Engineer: The target is a DUF1311 domain-containing protein from Francisellaceae, with this sequence: MKKHIVMTLAILPTLVLADKVCDGNTYQINACLKSQMQIYDTKLNDVQNHDIKNFKKYRDNLCYDISSTYKGGTYQAIKYGNCVISLDKWYLQQLKP

The starting minibinder is: DDDLTEEEIMKILLSALHILLEYQGLYEGDGPPPSKAQVREAKRQMKKAAKKSPFAARLAKRALSR

Here is the predicted structure of the unmutated complex.
Amino acid sequence: MKKHIVMTLAILPTLVLADKVCDGNTYQINACLKSQMQIYDTKLNDVQNHDIKNFKKYRDNLCYDISSTYKGGTYQAIKYGNCVISLDKWYLQQLKP
Amino acid sequence: DDDLTEEEIMKILLSALHILLEYQGLYEGDGPPPSKAQVREAKRQMKKAAKKSPFAARLAKRALSR
């Protein structure tokens, strides 16, 4: 956890790529995750690949297990959403040329 | 062990993938970053899963080539 001080402004391509999908307080993060999961669900549903149903099933199973260590806490949904989105992004990237 | 269902094979593969993504900084986990030993085990598990499922093999090949 290094300082999250603005090392550089948003002008730089420090958009490091993807590990900052959702940020803010808990309510902001949950709203962002819900929105991002819907976006990626649409992208996955547009893939004409019979493996998509299996990927989604296995992804949900894993991400549920990962998030269950936070059962009863406010972070369970956040951990689930981050897991789903990271795997969705990776999977969609593997499908592109 | 060798009688794993496809579902179990894929859970192993995706768990291992998730460890690799965390080690590379592409996913933020809960605790300290995975150790080098955990990464080595994750790669071994991906290779093992790849031998048991064509779907797992396709994903593992992509994940290990990065």

Analyst: Every structure and binding outcome discussed here is a computational prediction, not a measurement.

Engineer: Taking the starting binder as the baseline, is its E41->W version a better binder?

Analyst: No, it's predicted to be a poorer one. Binder E41, in helix 2, has no steady contact with the target, and with tryptophan there the binder cannot be placed with confidence. The contacts don't explain the loss.

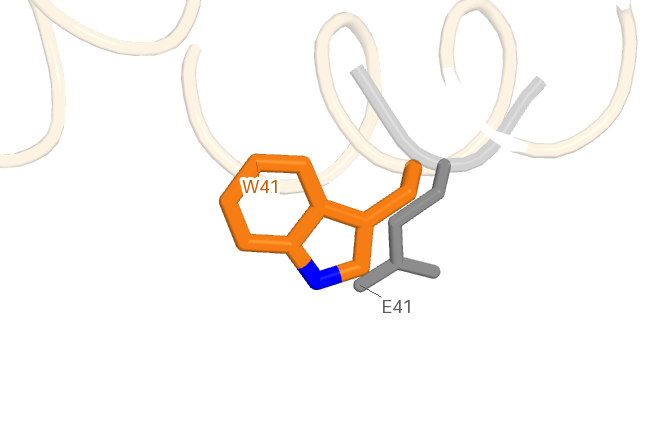
E41->W, with the old side chain gray and the new one orange; target residues, blue in close-ups, are too distant to appear here. Here and below, any dashes link polar atoms that lie close in one sampled model; the text follows the consensus of the predictions, so the two can differ.

Engineer: Would you call the binder stronger or weaker with L14->E?

Analyst: Weaker, by prediction. L14, in the binder's helix 1, rests against target Y58, while the glutamate design finds no reliable binding position. A charged group is probably a poor substitute for leucine against that aromatic ring.

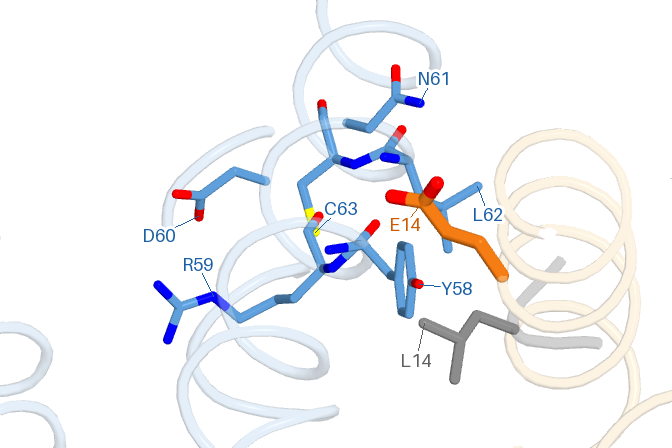
L14->E laid onto the baseline pose, with target Y58, R59, N61 and L62 among the residues shown.

Engineer: Does E6->R help, hurt or make no difference?

Analyst: It hurts predicted binding. Binder E6, in helix 1, only grazes target Y58, yet arginine leaves the docking uncertain. Reversing the charge may matter, but so faint a contact offers little explanation.

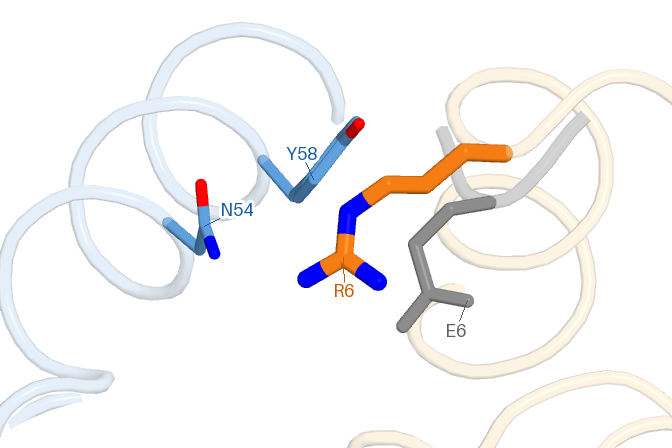
E6->R beside target N54 and Y58.

Engineer: Would binding suffer with R66->N?

Analyst: No, it's expected to improve, and this design becomes the baseline. R66, the binder's last residue, lies in a loop and just brushes target Q93. Asparagine makes no lasting contact, so no new interaction accounts for the gain.

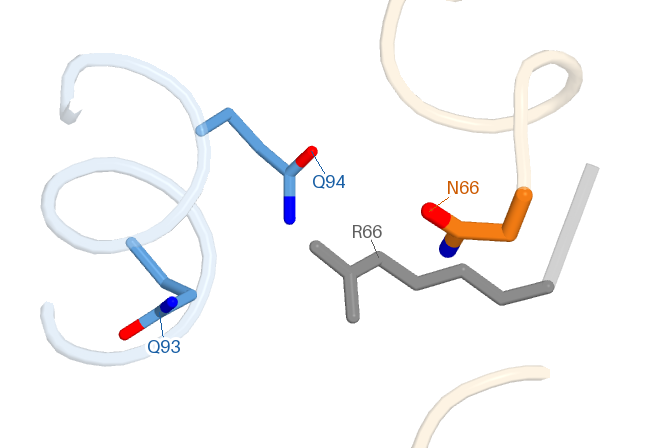
R66->N with target Q93 and Q94.

Engineer: True or false: relative to the baseline, R58->K favors binding.

Analyst: False; it's predicted to disfavor binding. R58, in the binder's helix 3, forms a salt bridge with target D51. Lysine keeps the bridge and also packs against D51, but binder E7 loses its packing with target Y58. Preserving the charge is apparently not enough to replace arginine here.

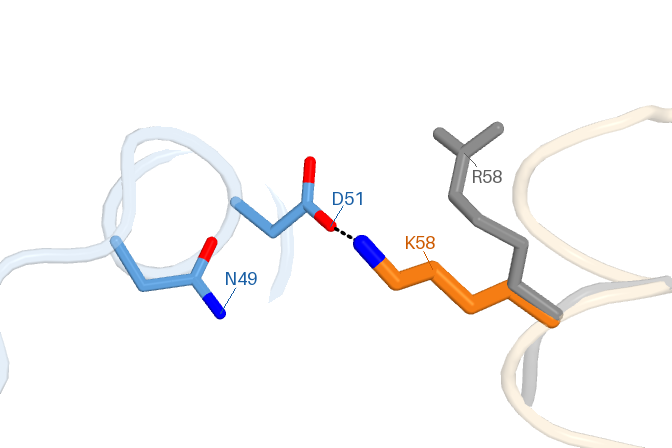
R58->K near target N49 and D51, with the old binder laid onto the new pose.

Engineer: Should L14->D count as a gain-of-binding mutation?

Analyst: No, it loses a great deal of predicted binding. In this baseline, binder L14 touches target Y58 and L62, and aspartate leaves no dependable pose. As with glutamate, the likely problem is a charge on a hydrophobic patch.

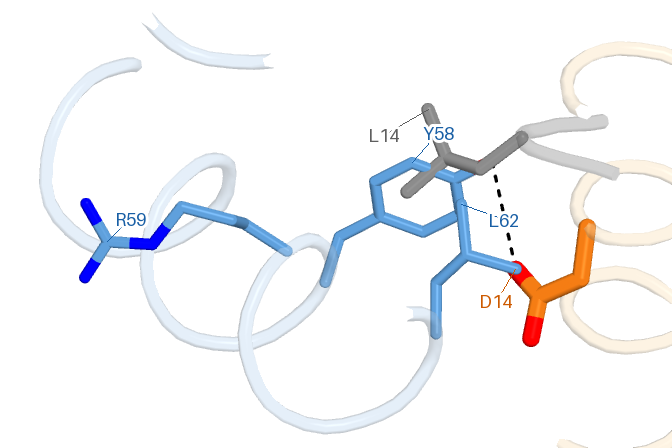
L14->D with target Y58, R59 and L62.

Engineer: Is the K11->A design a better binder than the baseline?

Analyst: No, it's modelled as far poorer. Binder K11, in helix 1, lies against target D65 and forms a salt bridge with it. With alanine, the binder's placement becomes doubtful. Alanine has neither lysine's reach nor its charge, which suggests that this pairing helps anchor the helix.

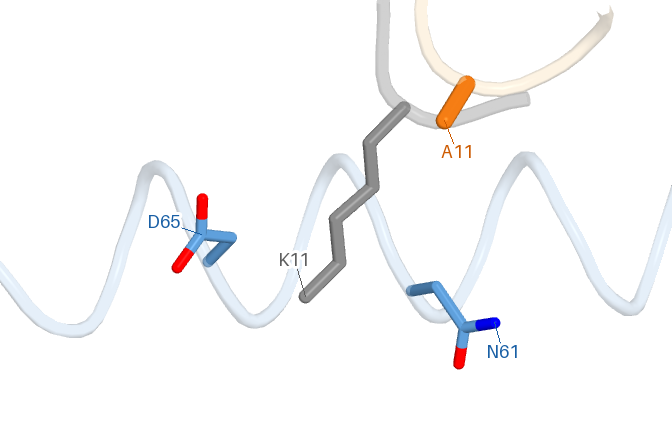
K11->A with target N61 and D65.

Engineer: Would L21->Y make a stronger or weaker binder?

Analyst: Much weaker, in the prediction. Binder L21, further along helix 1, fits against target S86 and W90. The tyrosine design has no convincing bound arrangement, perhaps because a rigid ring with a hydroxyl is too large for that space.

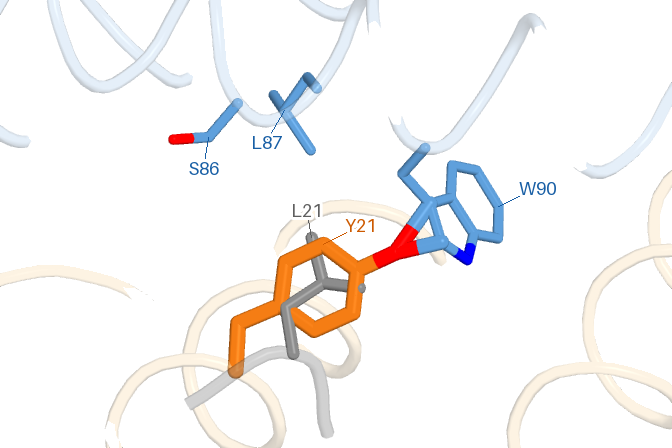
L21->Y with target S86, L87 and W90.

Engineer: How do you rate E6->V: helpful, harmful or neutral?

Analyst: Very harmful to computed binding. In this baseline, binder E6 leans on target Y58, and with valine the pose is unresolved. Since arginine also fares badly, glutamate's negative charge may be useful here. Valine's low preference for helices could add to the cost.

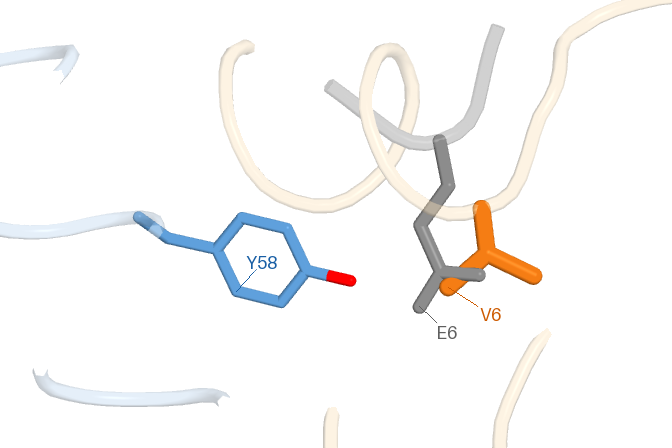
E6->V beside target Y58.

Engineer: If A63->L were made, would binding suffer?

Analyst: Yes, predicted binding suffers badly. Binder A63, in helix 3, sits against target W90, and no trustworthy pose emerges with leucine. There may be room for little more than a methyl group beside that ring.

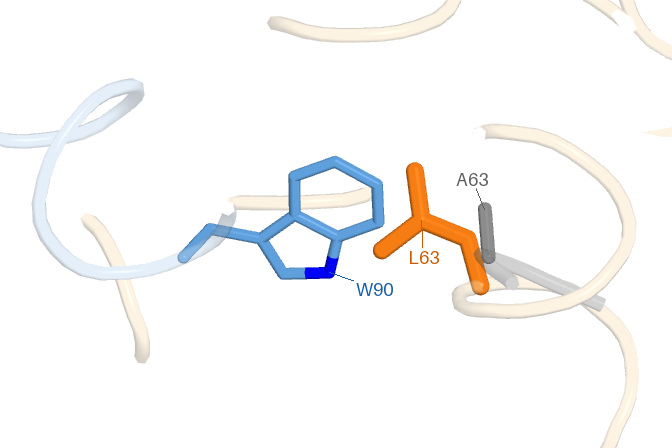
A63->L laid onto the baseline pose, beside target W90.

Engineer: True or false: F55->M favors binding over the baseline.

Analyst: False; the prediction strongly disfavors it. Binder F55, in helix 3, nestles among the target's D51, N54, F55 and Y58. With methionine the complex is uncertain, so this particular baseline may depend on the broad, rigid ring to seat itself.

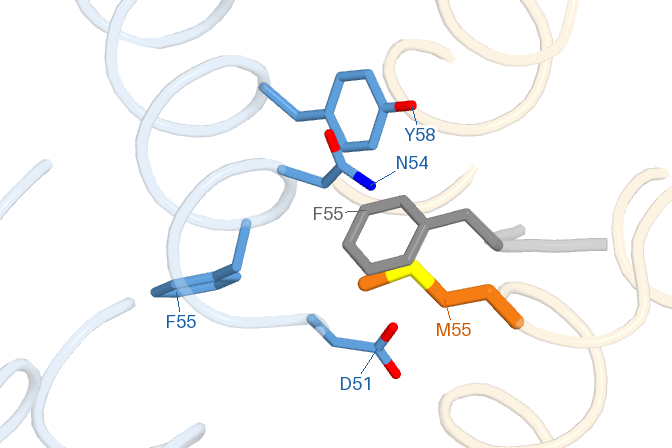
Binder F55->M with target D51, N54, F55 and Y58.

Engineer: Is R62->M a gain-of-binding mutation?

Analyst: Yes, it gains predicted binding and joins R66->N in the baseline. Binder R62, in helix 3, contacts target W90 and Q94 and hydrogen-bonds to the Q94 backbone. Methionine gives up that bond, keeps both packing partners and adds target Y91. An uncharged, flexible chain plausibly suits these aromatic rings better. Elsewhere, binder E6 gains a hydrogen bond to target Y58.

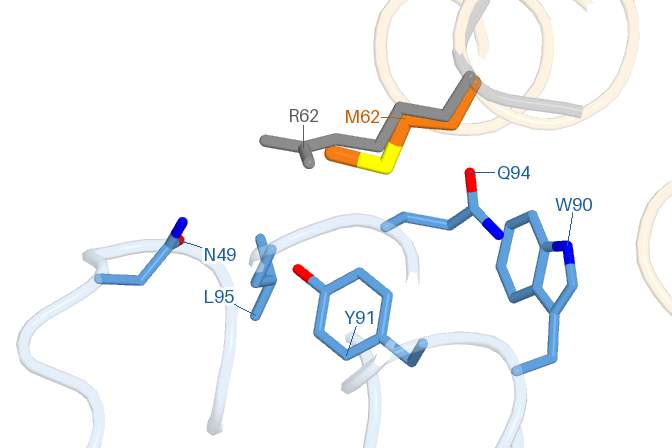
R62->M with target W90, Y91, Q94 and L95 among the residues shown.

Engineer: Does the L14->V design bind better than that baseline?

Analyst: No, it's predicted to bind less well. Valine keeps leucine's contacts with target Y58 and L62 and adds D65. Binder L13 and L17 now reach target Y58, but binder E6 lets go of it, and binder K11 stops packing against target D65. The shorter, branched side chain may make helix 1 settle less favorably despite the new contacts.

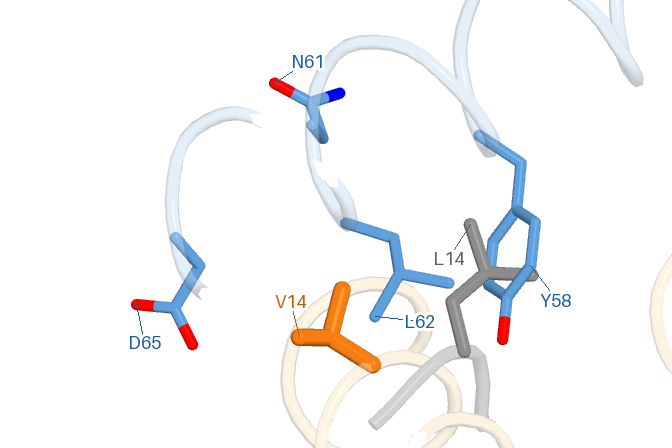
L14->V with target Y58, N61, L62 and D65, the old binder laid onto the new pose.

Engineer: Stronger or weaker with F55->E in the binder?

Analyst: Far weaker, as modelled. Glutamate touches and hydrogen-bonds to target N54 but loses the ring's contacts with target D51, F55 and Y58. Binder E6 also parts from target Y58. The new bond probably cannot repay the lost nonpolar packing.

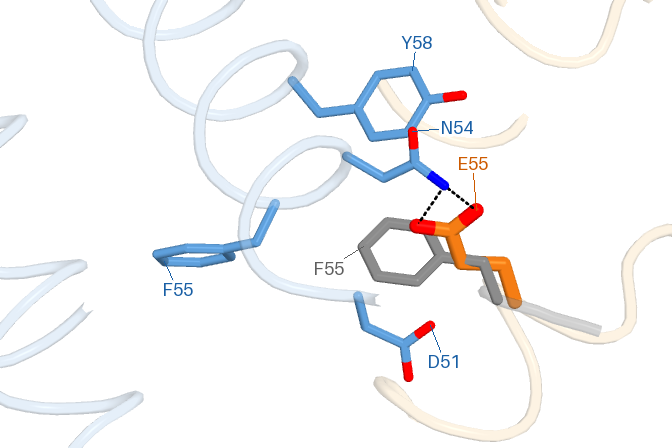
Binder F55->E with target D51, N54, F55 and Y58.

Engineer: Does F55->N at the same position help, hurt or change nothing?

Analyst: It hurts, according to the prediction. The binder adopts a different pose, in which asparagine meets target Y58, N61 and L62 and leaves target D51, N54 and F55. A small polar side chain seems unable to hold helix 3 where phenylalanine does.

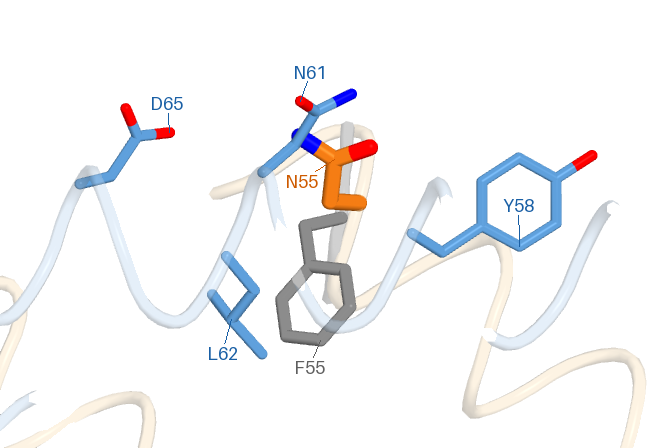
Binder F55->N with target Y58, N61, L62 and D65, the old binder laid onto the new pose.

Engineer: Would D30->L cost the design any binding?

Analyst: No, computed binding improves, and the mutation enters the baseline. D30, in a binder loop, hydrogen-bonds to target Y70 and Y75 and forms a salt bridge with target K79. Leucine trades these for packing against K79. Binder L21 also gains target L87, while binder E6 loses its contacts with target Y58. Aspartate's bonds may barely repay the cost of shedding water, whereas leucine can use lysine's hydrocarbon stem.

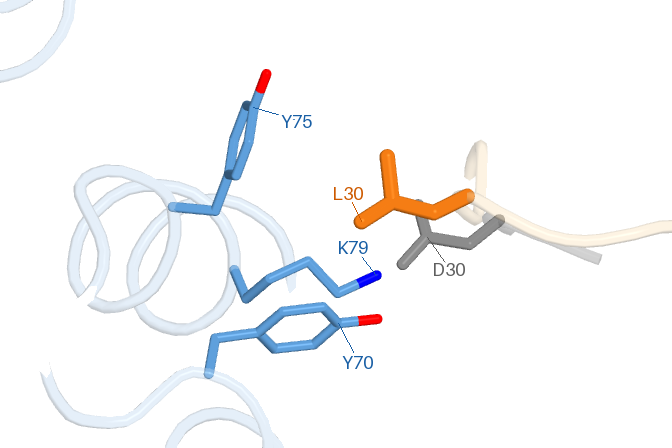
D30->L with target Y70, Y75 and K79.

Engineer: True or false: M62->L favors binding relative to this baseline.

Analyst: False; it's expected to weaken binding. Like binder M62, leucine contacts target W90 and Q94, but it misses Y91. Arginine misses it too, so methionine's advantage may lie in reaching that ring.

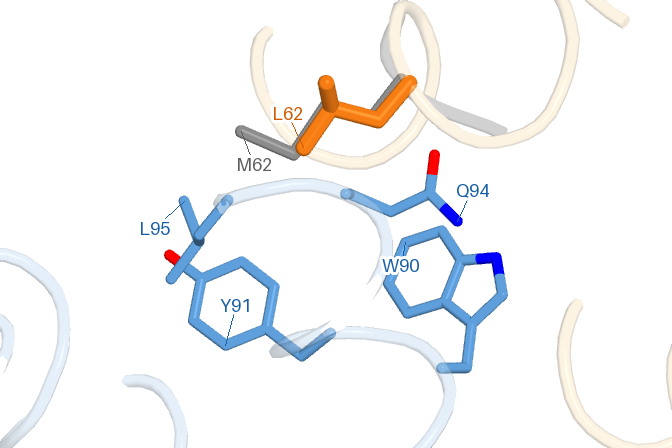
M62->L with target W90, Y91, Q94 and L95.

Engineer: Should H18->L be considered a gain-of-binding mutation?

Analyst: Yes, the predicted gain is large, and this design becomes the baseline. Binder H18, in helix 1, touches target I66, whereas leucine lies against target L87. Swapping a polar ring for a hydrocarbon probably suits this hydrophobic surface.

The surroundings adjust too. Binder E6, K11 and Y27 gain packing with target Y58, N61 and C83, respectively, while binder K11, L14 and L21 lose it with target D65, L62 and L87. The benefit may therefore extend beyond leucine's own contact.

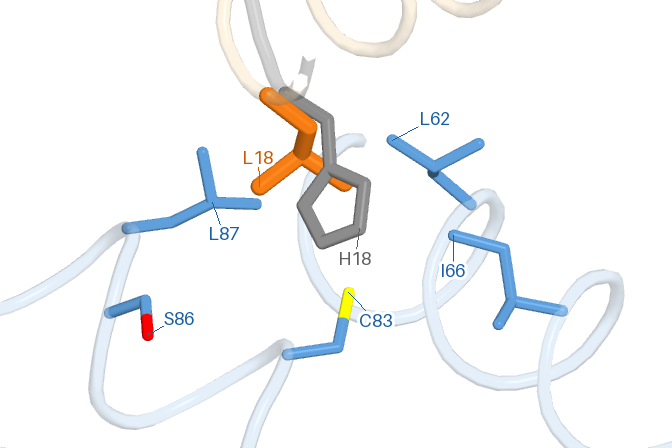
H18->L with target L62, I66, C83, S86 and L87.

Engineer: On this baseline, is the F55->M version a better binder?

Analyst: No, the two are predicted to be on par, so phenylalanine stays. Methionine keeps the contacts with target D51, N54, F55 and Y58, and binder L18 picks up target L62. The same mutation is very costly before R62->M/D30->L/H18->L are added. Together they may steady the interface enough to tolerate a flexible side chain here, though none can be singled out.

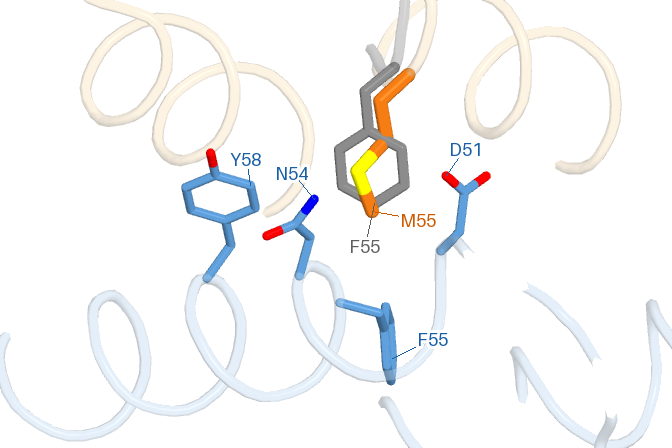
Binder F55->M among target D51, N54, F55 and Y58.

Engineer: Which design comes out best overall?

Analyst: The one carrying H18->L/D30->L/R62->M/R66->N. It is predicted to bind far better than the start, with a confidently modelled interface. Its sequence is: DDDLTEEEIMKILLSALLILLEYQGLYEGLGPPPSKAQVREAKRQMKKAAKKSPFAARLAKMALSN

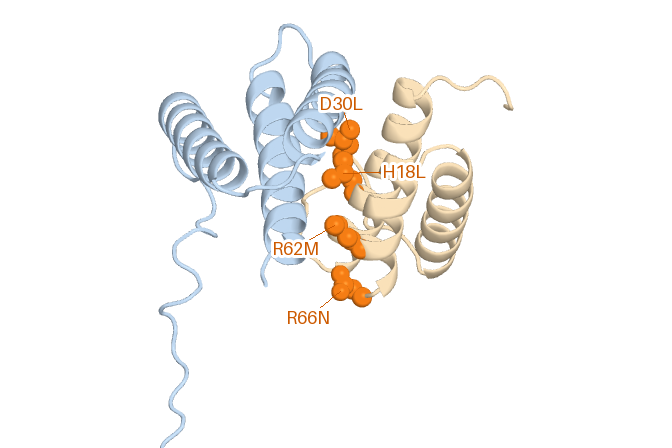
The whole final complex, with the target pale blue, the binder pale orange and side chains that differ from the start as orange spheres.

Engineer: What does this target want from a binder?

Analyst: The predictions favor closely fitted nonpolar side chains against its helices. From the binder's helix 1, M10 and L14 cover target Y58, while L17, L18 and L21 cover the patch formed by target L87 and W90. From helix 3, L59 and M62 meet target W90 and Y91. Binder position 55 favors phenylalanine, with methionine matching it only in the best design. In the binder's loop, Y27 meets target C83 and S86, and leucine at 30 lies among target I66, Y70 and K79.

Around that core, the predictions favor keeping binder K11 paired with target D65, binder R58 with target D51, and glutamate at binder positions 6 and 41. Asparagine is preferred to arginine at the binder's end, for unclear reasons. They argue against acidic residues or valine at binder position 14, polar residues at 55, leucine at 62, and extra bulk at 21 or 63 beside target W90.